Shaping an antibody Fv against an anti-sigma B factor antagonist

The starting design is an antibody Fv that sits on a mostly helical patch of an anti-sigma B factor antagonist from Mucilaginibacter. All structures and binding outcomes here come from prediction, and none has been measured.

Target: MINIYKEDDANLLLNLDIQDANMGHADEFKAELTRLFDTHQRKKLILNFAHVQYIDSSFLGALVSVLKYVISFKSDIVLVGLRKDIHNLFALIRLDKVFKIYENFNEALA

Starting design: VH: QVQLQESGPGLVKPSQTLSLTCSFSGFSLSTEDMLVGWIRQPSGKGLEWLAHIEYDDKKFYNPSLKSRLTISKDTSKNQVSLKITSVTAADTAVYFCARGNFSPPAFPSWGQGTLVTVSS VL: DIQMTQSTSSLSASVGDRVTITCRASQSIIFFLNWYQQKPGKAVKLLIYWADDLQSGVPSRFSGSGSGTDYTLTISSLQQEDFATYFCQQALGSTYTFGQGTKLEIK

HC and LC mark the binder's heavy and light chains, each numbered sequentially rather than by an antibody scheme. Residues without either prefix belong to the target.

HC Glu54 and HC Phe60 meet target Arg94, while HC Asp56, HC Lys58 and HC Phe102 gather around Lys97. LC Ile30 and LC Phe31 lie over Gly61, and LC Phe32 rests against Leu95 and Val98. LC Trp50 and LC Asp52 engage Lys68, and LC Leu92 and LC Gly93 meet Ile93.

1. Does HC Phe102Thr confer improved recognition of the target? Yes, predicted recognition improves, and this design becomes the running best. In CDR-H3, threonine lies against Lys97 as phenylalanine did. Elsewhere, LC Ile30 reaches Leu95, LC Phe31 reaches Val64, and LC Asp53 forms a salt bridge with Lys68. The smaller side chain may let the light chain settle closer.

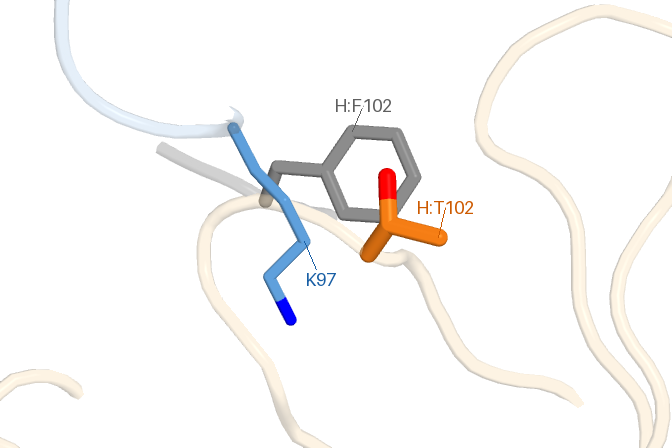
HC Phe102Thr beside target Lys97, with the old side chain gray, the new one orange and the target blue. The close-ups each come from a single predicted structure, whose polar contacts are dashed; the description keeps to bonds found in a majority of the models.

2. Is the Fv a worse binder after HC Glu54Asn than the running best is? Yes, it is predicted to bind far worse. The CDR-H2 glutamate forms a salt bridge with Arg94, in a target loop, whereas the asparagine variant cannot be placed reliably on the target. Losing the negative charge is a plausible cause.

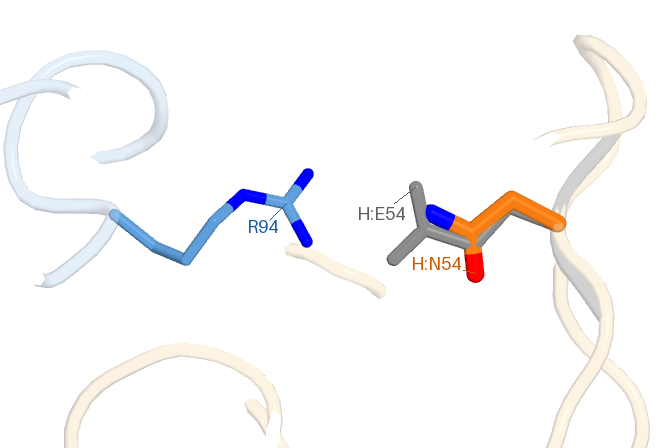
HC Glu54Asn near target Arg94, with the variant laid onto the earlier design's pose.

3. Would HC Pro105Tyr be a gain or a loss for binding? A large predicted loss. This CDR-H3 proline has no consistent contact with the target, yet with tyrosine the binding arrangement becomes uncertain. Direct contacts do not explain this; proline may support the loop's shape, or tyrosine may be too bulky.

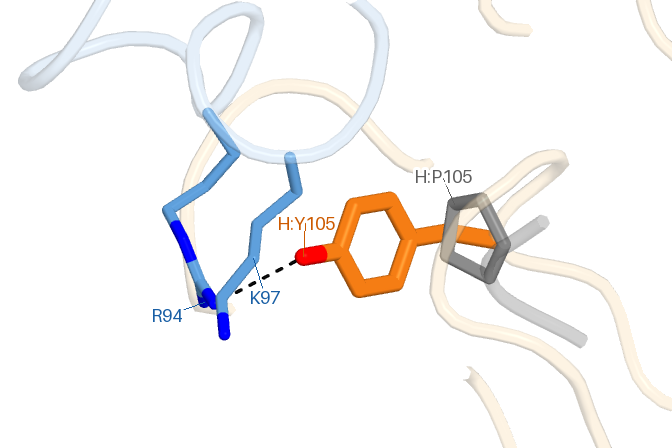
HC Pro105Tyr with target Arg94 and Lys97.

4. What is LC Asp53Ser likely to do to binding? Likely diminish it. The CDR-L2 aspartate pairs with the positive charge of Lys68, which neutral serine only grazes. LC Ile30 also loses Gly61 and Leu95, and LC Phe31 loses Val64, suggesting that the salt bridge helps seat the neighboring loop.

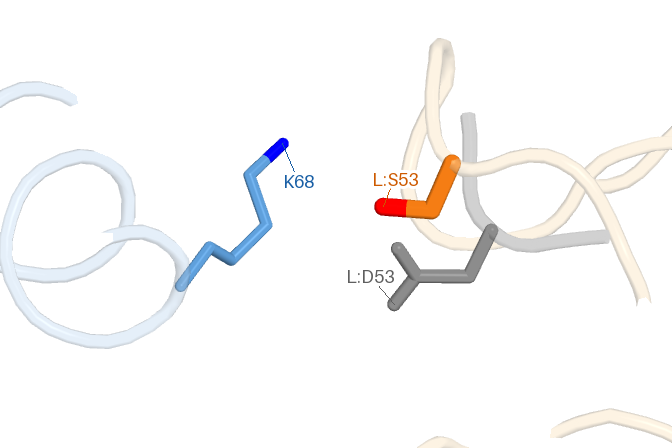
LC Asp53Ser beside target Lys68.

5. Does LC Leu92Asp improve recognition of the target? No, predicted recognition worsens greatly. The CDR-L3 leucine only brushes Ile93 in the running best, and aspartate makes similarly faint contact with Ile93 and Arg94. However, the backbone hydrogen bond between LC Gly93 and Ile93 disappears. A charge beside the nonpolar isoleucine may unsettle this loop.

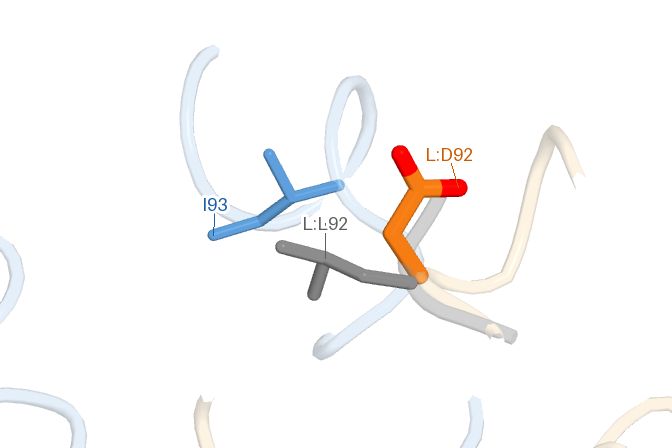
LC Leu92Asp beside target Ile93.

6. Does LC Ile30Asn leave a worse binder than the running best? Yes, a far worse one by prediction. The CDR-L1 isoleucine lies against both Gly61 and Leu95, while asparagine keeps only Gly61. A polar amide is probably a poor match for this nonpolar surface.

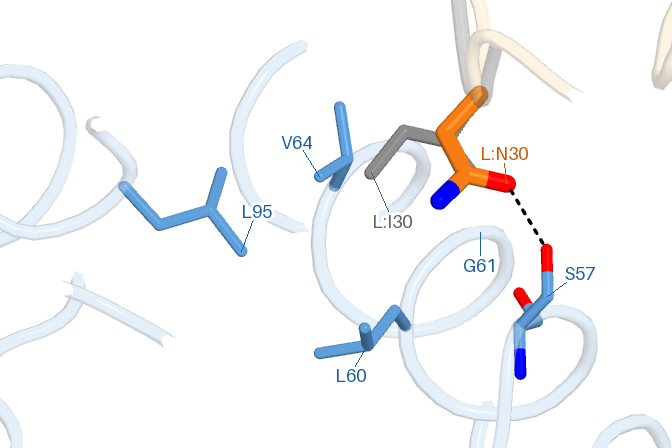
LC Ile30Asn among target Ser57, Leu60, Gly61, Val64 and Leu95.

7. Would LC Ser94Gln be a gain or a loss for binding? A predicted gain, so it joins HC Phe102Thr in the running best. The CDR-L3 serine hardly reaches target Leu92 and Arg94, whereas glutamine packs against Arg94. Its extra length seems to close a gap while keeping a polar tip near the charged residue.

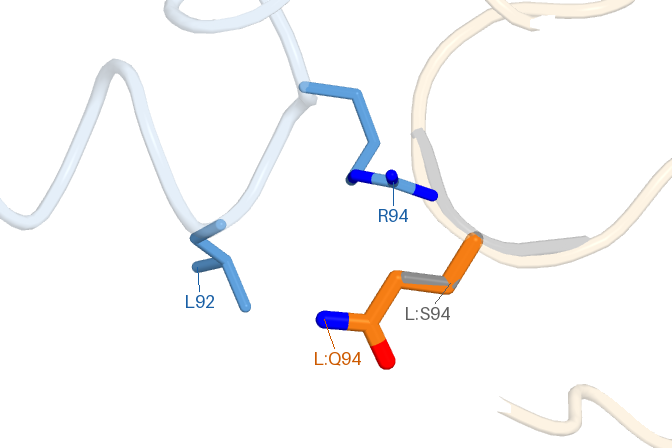
LC Ser94Gln with target Leu92 and Arg94.

8. What is LC Ile30His likely to do to binding? Likely diminish it sharply. Histidine keeps Gly61 and adds packing and a hydrogen bond with Ser57, but gives up Leu95. HC Ser103 also loses contact with Val98. The new polar bond apparently cannot replace the fit of a branched, nonpolar side chain.

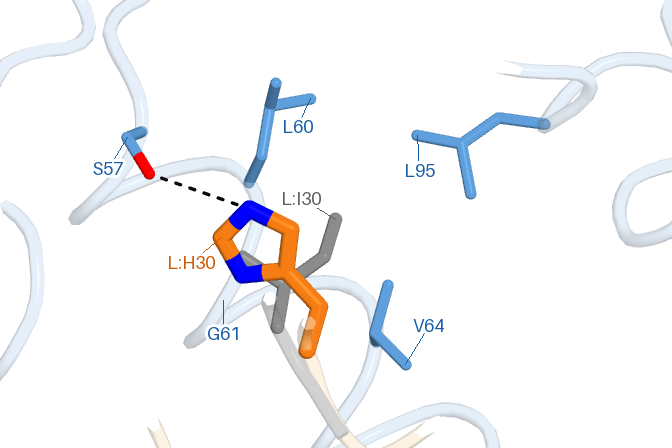
LC Ile30His among target Ser57, Leu60, Gly61, Val64 and Leu95.

9. Does LC Gly93Ala confer better recognition? No, predicted recognition is much poorer. Glycine bonds backbone to backbone with Ile93, while alanine merely skims target Leu92 and Ile93. The salt bridge from HC Asp56 to Lys97 and the packing of HC Phe60 against Arg94 also go, although other contacts with Ser57 and Arg94 appear. Even a methyl group may prevent the close backbone approach and shift the Fv.

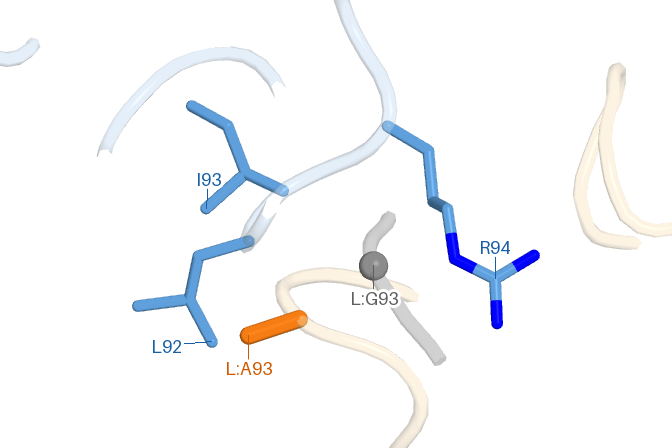
LC Gly93Ala with target Leu92, Ile93 and Arg94.

10. Is binding worse with HC Phe60Trp than in the running best? Yes, it is computed to be far worse. The CDR-H2 phenylalanine rests against Arg94, which tryptophan scarcely contacts. Among other shifts, Lys97 trades its salt bridge with HC Asp56 for one with HC Asp33, and HC Ser103 moves from Val98 to Lys97. The larger ring probably fits poorly here.

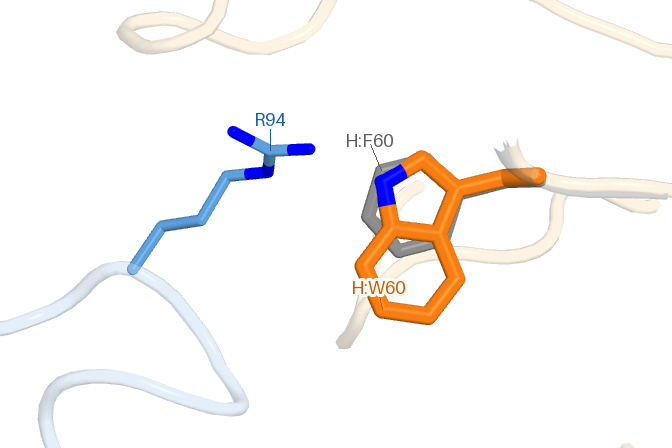
HC Phe60Trp beside target Arg94, with the old binder laid onto the new pose.

11. Would HC Glu54Asp bring a gain or a loss? A loss in predicted binding. The salt bridge with Arg94 survives, but LC Ile30 exchanges Leu95 for Ser57 and LC Trp50 loses Leu67. Aspartate is one carbon shorter, so keeping the bridge may pull the Fv out of position. Asparagine's larger penalty suggests that charge matters most, with reach also counting.

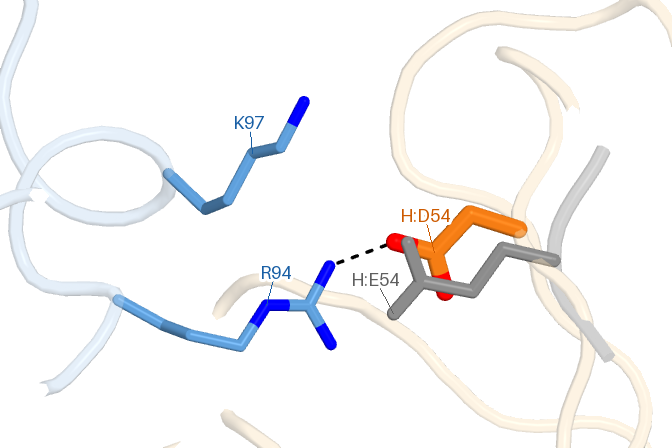
HC Glu54Asp with target Arg94 and Lys97.

12. What is LC Phe31Met likely to do to binding? Likely nothing, and the running best stays. The CDR-L1 phenylalanine covers Gly61, Val64, Ser65 and Lys68, while methionine only lightly meets Gly61, Ser65 and Lys68. LC Ile30 gains Leu60 but loses Gly61 and Leu95. The contacts do not explain why this thinner packing is tolerated.

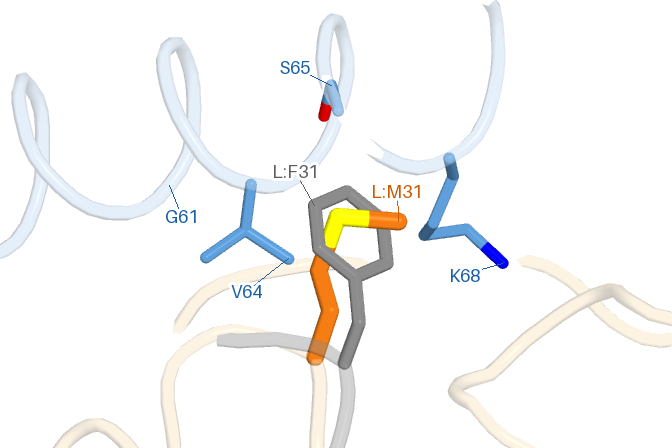
LC Phe31Met with target Gly61, Val64, Ser65 and Lys68.

13. Does HC Ser103Pro improve recognition? No, modelled recognition worsens. In CDR-H3, proline keeps serine's contact with Val98 and adds Lys97. However, Lys97 loses its salt bridge with HC Asp56, along with its closeness to the like-charged HC Lys58. The lost bridge may outweigh both the added packing and the relief from repulsion.

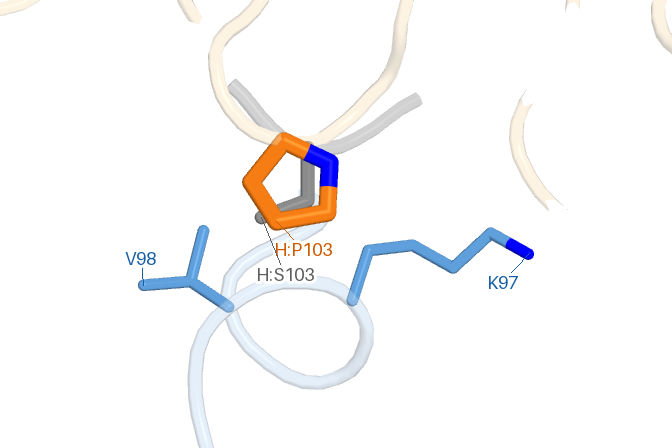
HC Ser103Pro with target Lys97 and Val98.

14. Is the Fv a worse binder after HC Ser103Gln than the running best is? Yes, it is expected to bind far worse. Glutamine still lies against Val98 and adds a hydrogen bond to its backbone, but LC Ile30 loses Leu95 and LC Trp50 loses Leu67. As with proline, a residue larger than serine seems to gain locally while disturbing contacts elsewhere.

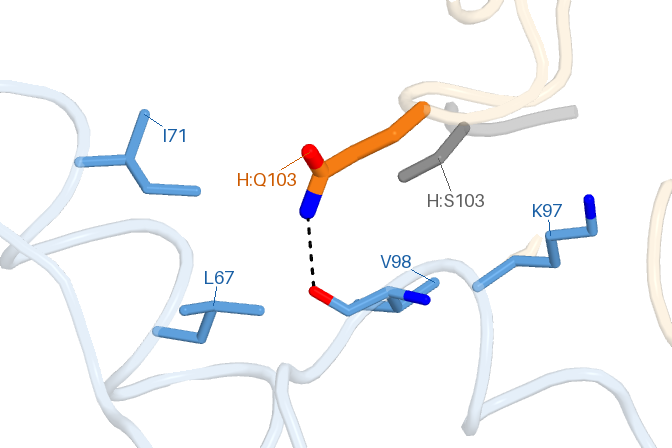
HC Ser103Gln with target Leu67, Ile71, Lys97 and Val98.

15. Would HC Phe60Asp be a gain or a loss for binding? A large predicted loss. Aspartate replaces the ring's packing against Arg94 with a salt bridge, and HC Glu54 gains a bridge to Lys97. These look favorable, but the arginine already has an acidic partner and may benefit more from a flat ring alongside it.

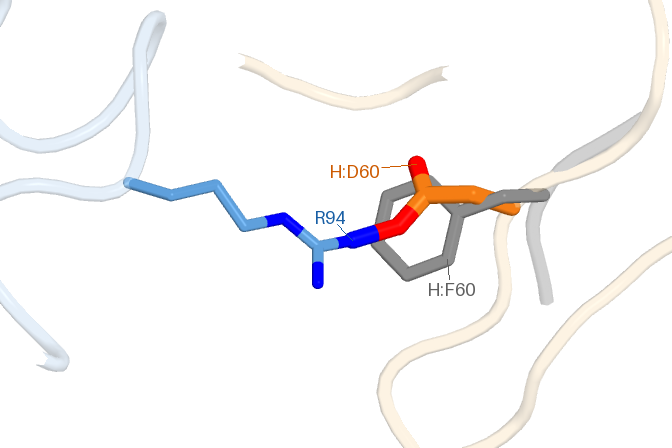
HC Phe60Asp beside target Arg94.

16. What is LC Ile30Ser likely to do to binding? Likely weaken it greatly. Isoleucine spans Gly61 and Leu95, but the serine variant yields no dependable arrangement from which to read contacts. Taken with asparagine and histidine, it suggests that this position needs nonpolar bulk.

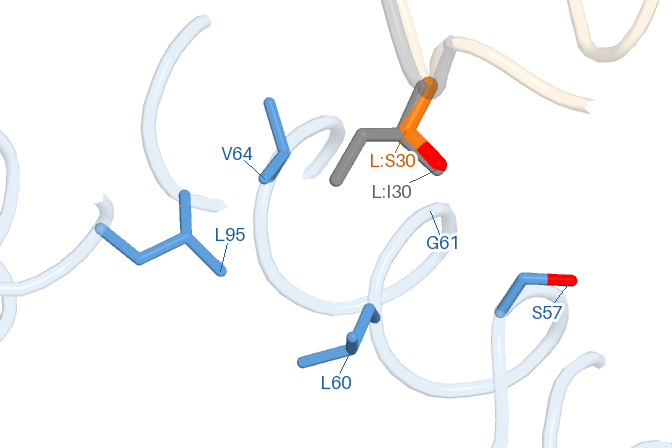
LC Ile30Ser laid onto the earlier design's pose, with target Ser57, Leu60, Gly61, Val64 and Leu95.

17. Does LC Phe31Leu confer improved recognition? Yes, predicted recognition improves, and the mutation enters the running best. Leucine gives up Gly61 but keeps Val64, Ser65 and Lys68, while LC Ile30 adds Ser57 and Leu60. A compact, branched side chain may leave its neighbor more room than phenylalanine does, while packing more firmly than flexible methionine.

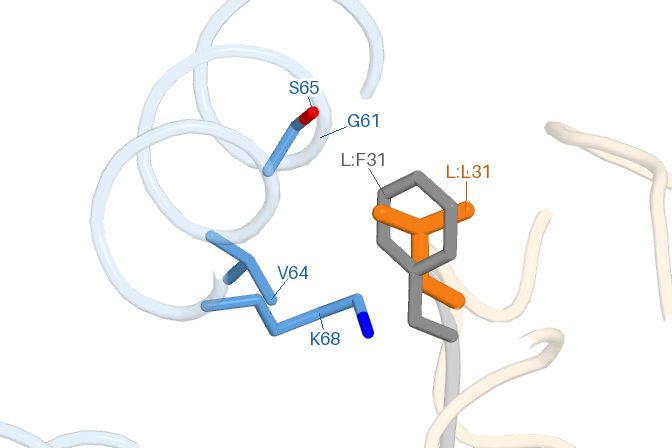
LC Phe31Leu with target Gly61, Val64, Ser65 and Lys68.

18. Does LC Phe32Leu make a worse binder than the running best? Yes, predicted binding is far worse. This CDR-L1 phenylalanine covers Leu95 and Val98, whereas leucine only grazes Leu95. LC Gln94 also loses its hydrogen bond to the backbone of target Leu92, though LC Leu92 gains packing against Ile93. The ring's breadth seems necessary to span this patch.

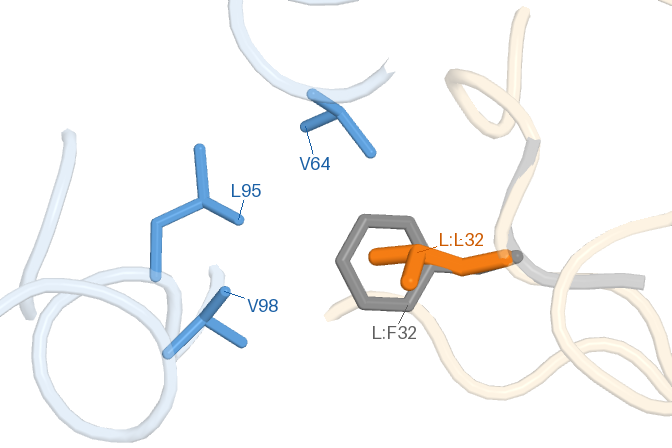
LC Phe32Leu with target Val64, Leu95 and Val98.

The best design overall is HC Phe102Thr/LC Phe31Leu/LC Ser94Gln. It is predicted to bind far better than the start, and its interface is modelled with confidence.

Final design: VH: QVQLQESGPGLVKPSQTLSLTCSFSGFSLSTEDMLVGWIRQPSGKGLEWLAHIEYDDKKFYNPSLKSRLTISKDTSKNQVSLKITSVTAADTAVYFCARGNTSPPAFPSWGQGTLVTVSS VL: DIQMTQSTSSLSASVGDRVTITCRASQSIILFLNWYQQKPGKAVKLLIYWADDLQSGVPSRFSGSGSGTDYTLTISSLQQEDFATYFCQQALGQTYTFGQGTKLEIK

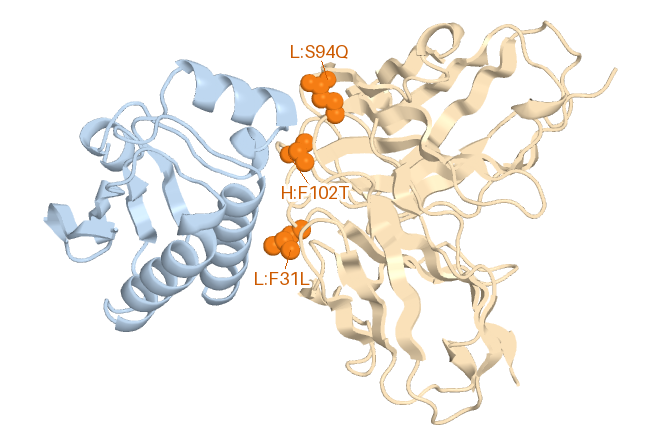
The final complex, with the target pale blue, the binder pale orange and the side chains of HC Phe102Thr/LC Phe31Leu/LC Ser94Gln as orange spheres.

On the target's helices, the predictions favor nonpolar side chains of particular shapes: isoleucine at LC 30 over Gly61 and Leu95, leucine at LC 31 against Val64, and phenylalanine at LC 32 across Leu95 and Val98. Target Lys68 favors an acid at LC 53. LC Trp50 and LC Asp52 also engage it, though neither is varied here.

Around Arg94, the predictions favor glutamate's charge and reach at HC 54, a phenyl ring at HC 60 and glutamine at LC 94, with glycine at LC 93 for the backbone bond to Ile93. Near Lys97 and Val98, they favor a compact CDR-H3 with HC Thr102, HC Ser103 and HC Pro105.

The changes to avoid, by these predictions, are polar residues at LC 30, aspartate at LC 92 or HC 60, neutral replacements for the acids at HC 54 and LC 53, and added bulk at LC 93, HC 60, HC 103 or HC 105. A new hydrogen bond or salt bridge can accompany poorer predicted binding, so judge each mutation by what happens across the whole interface.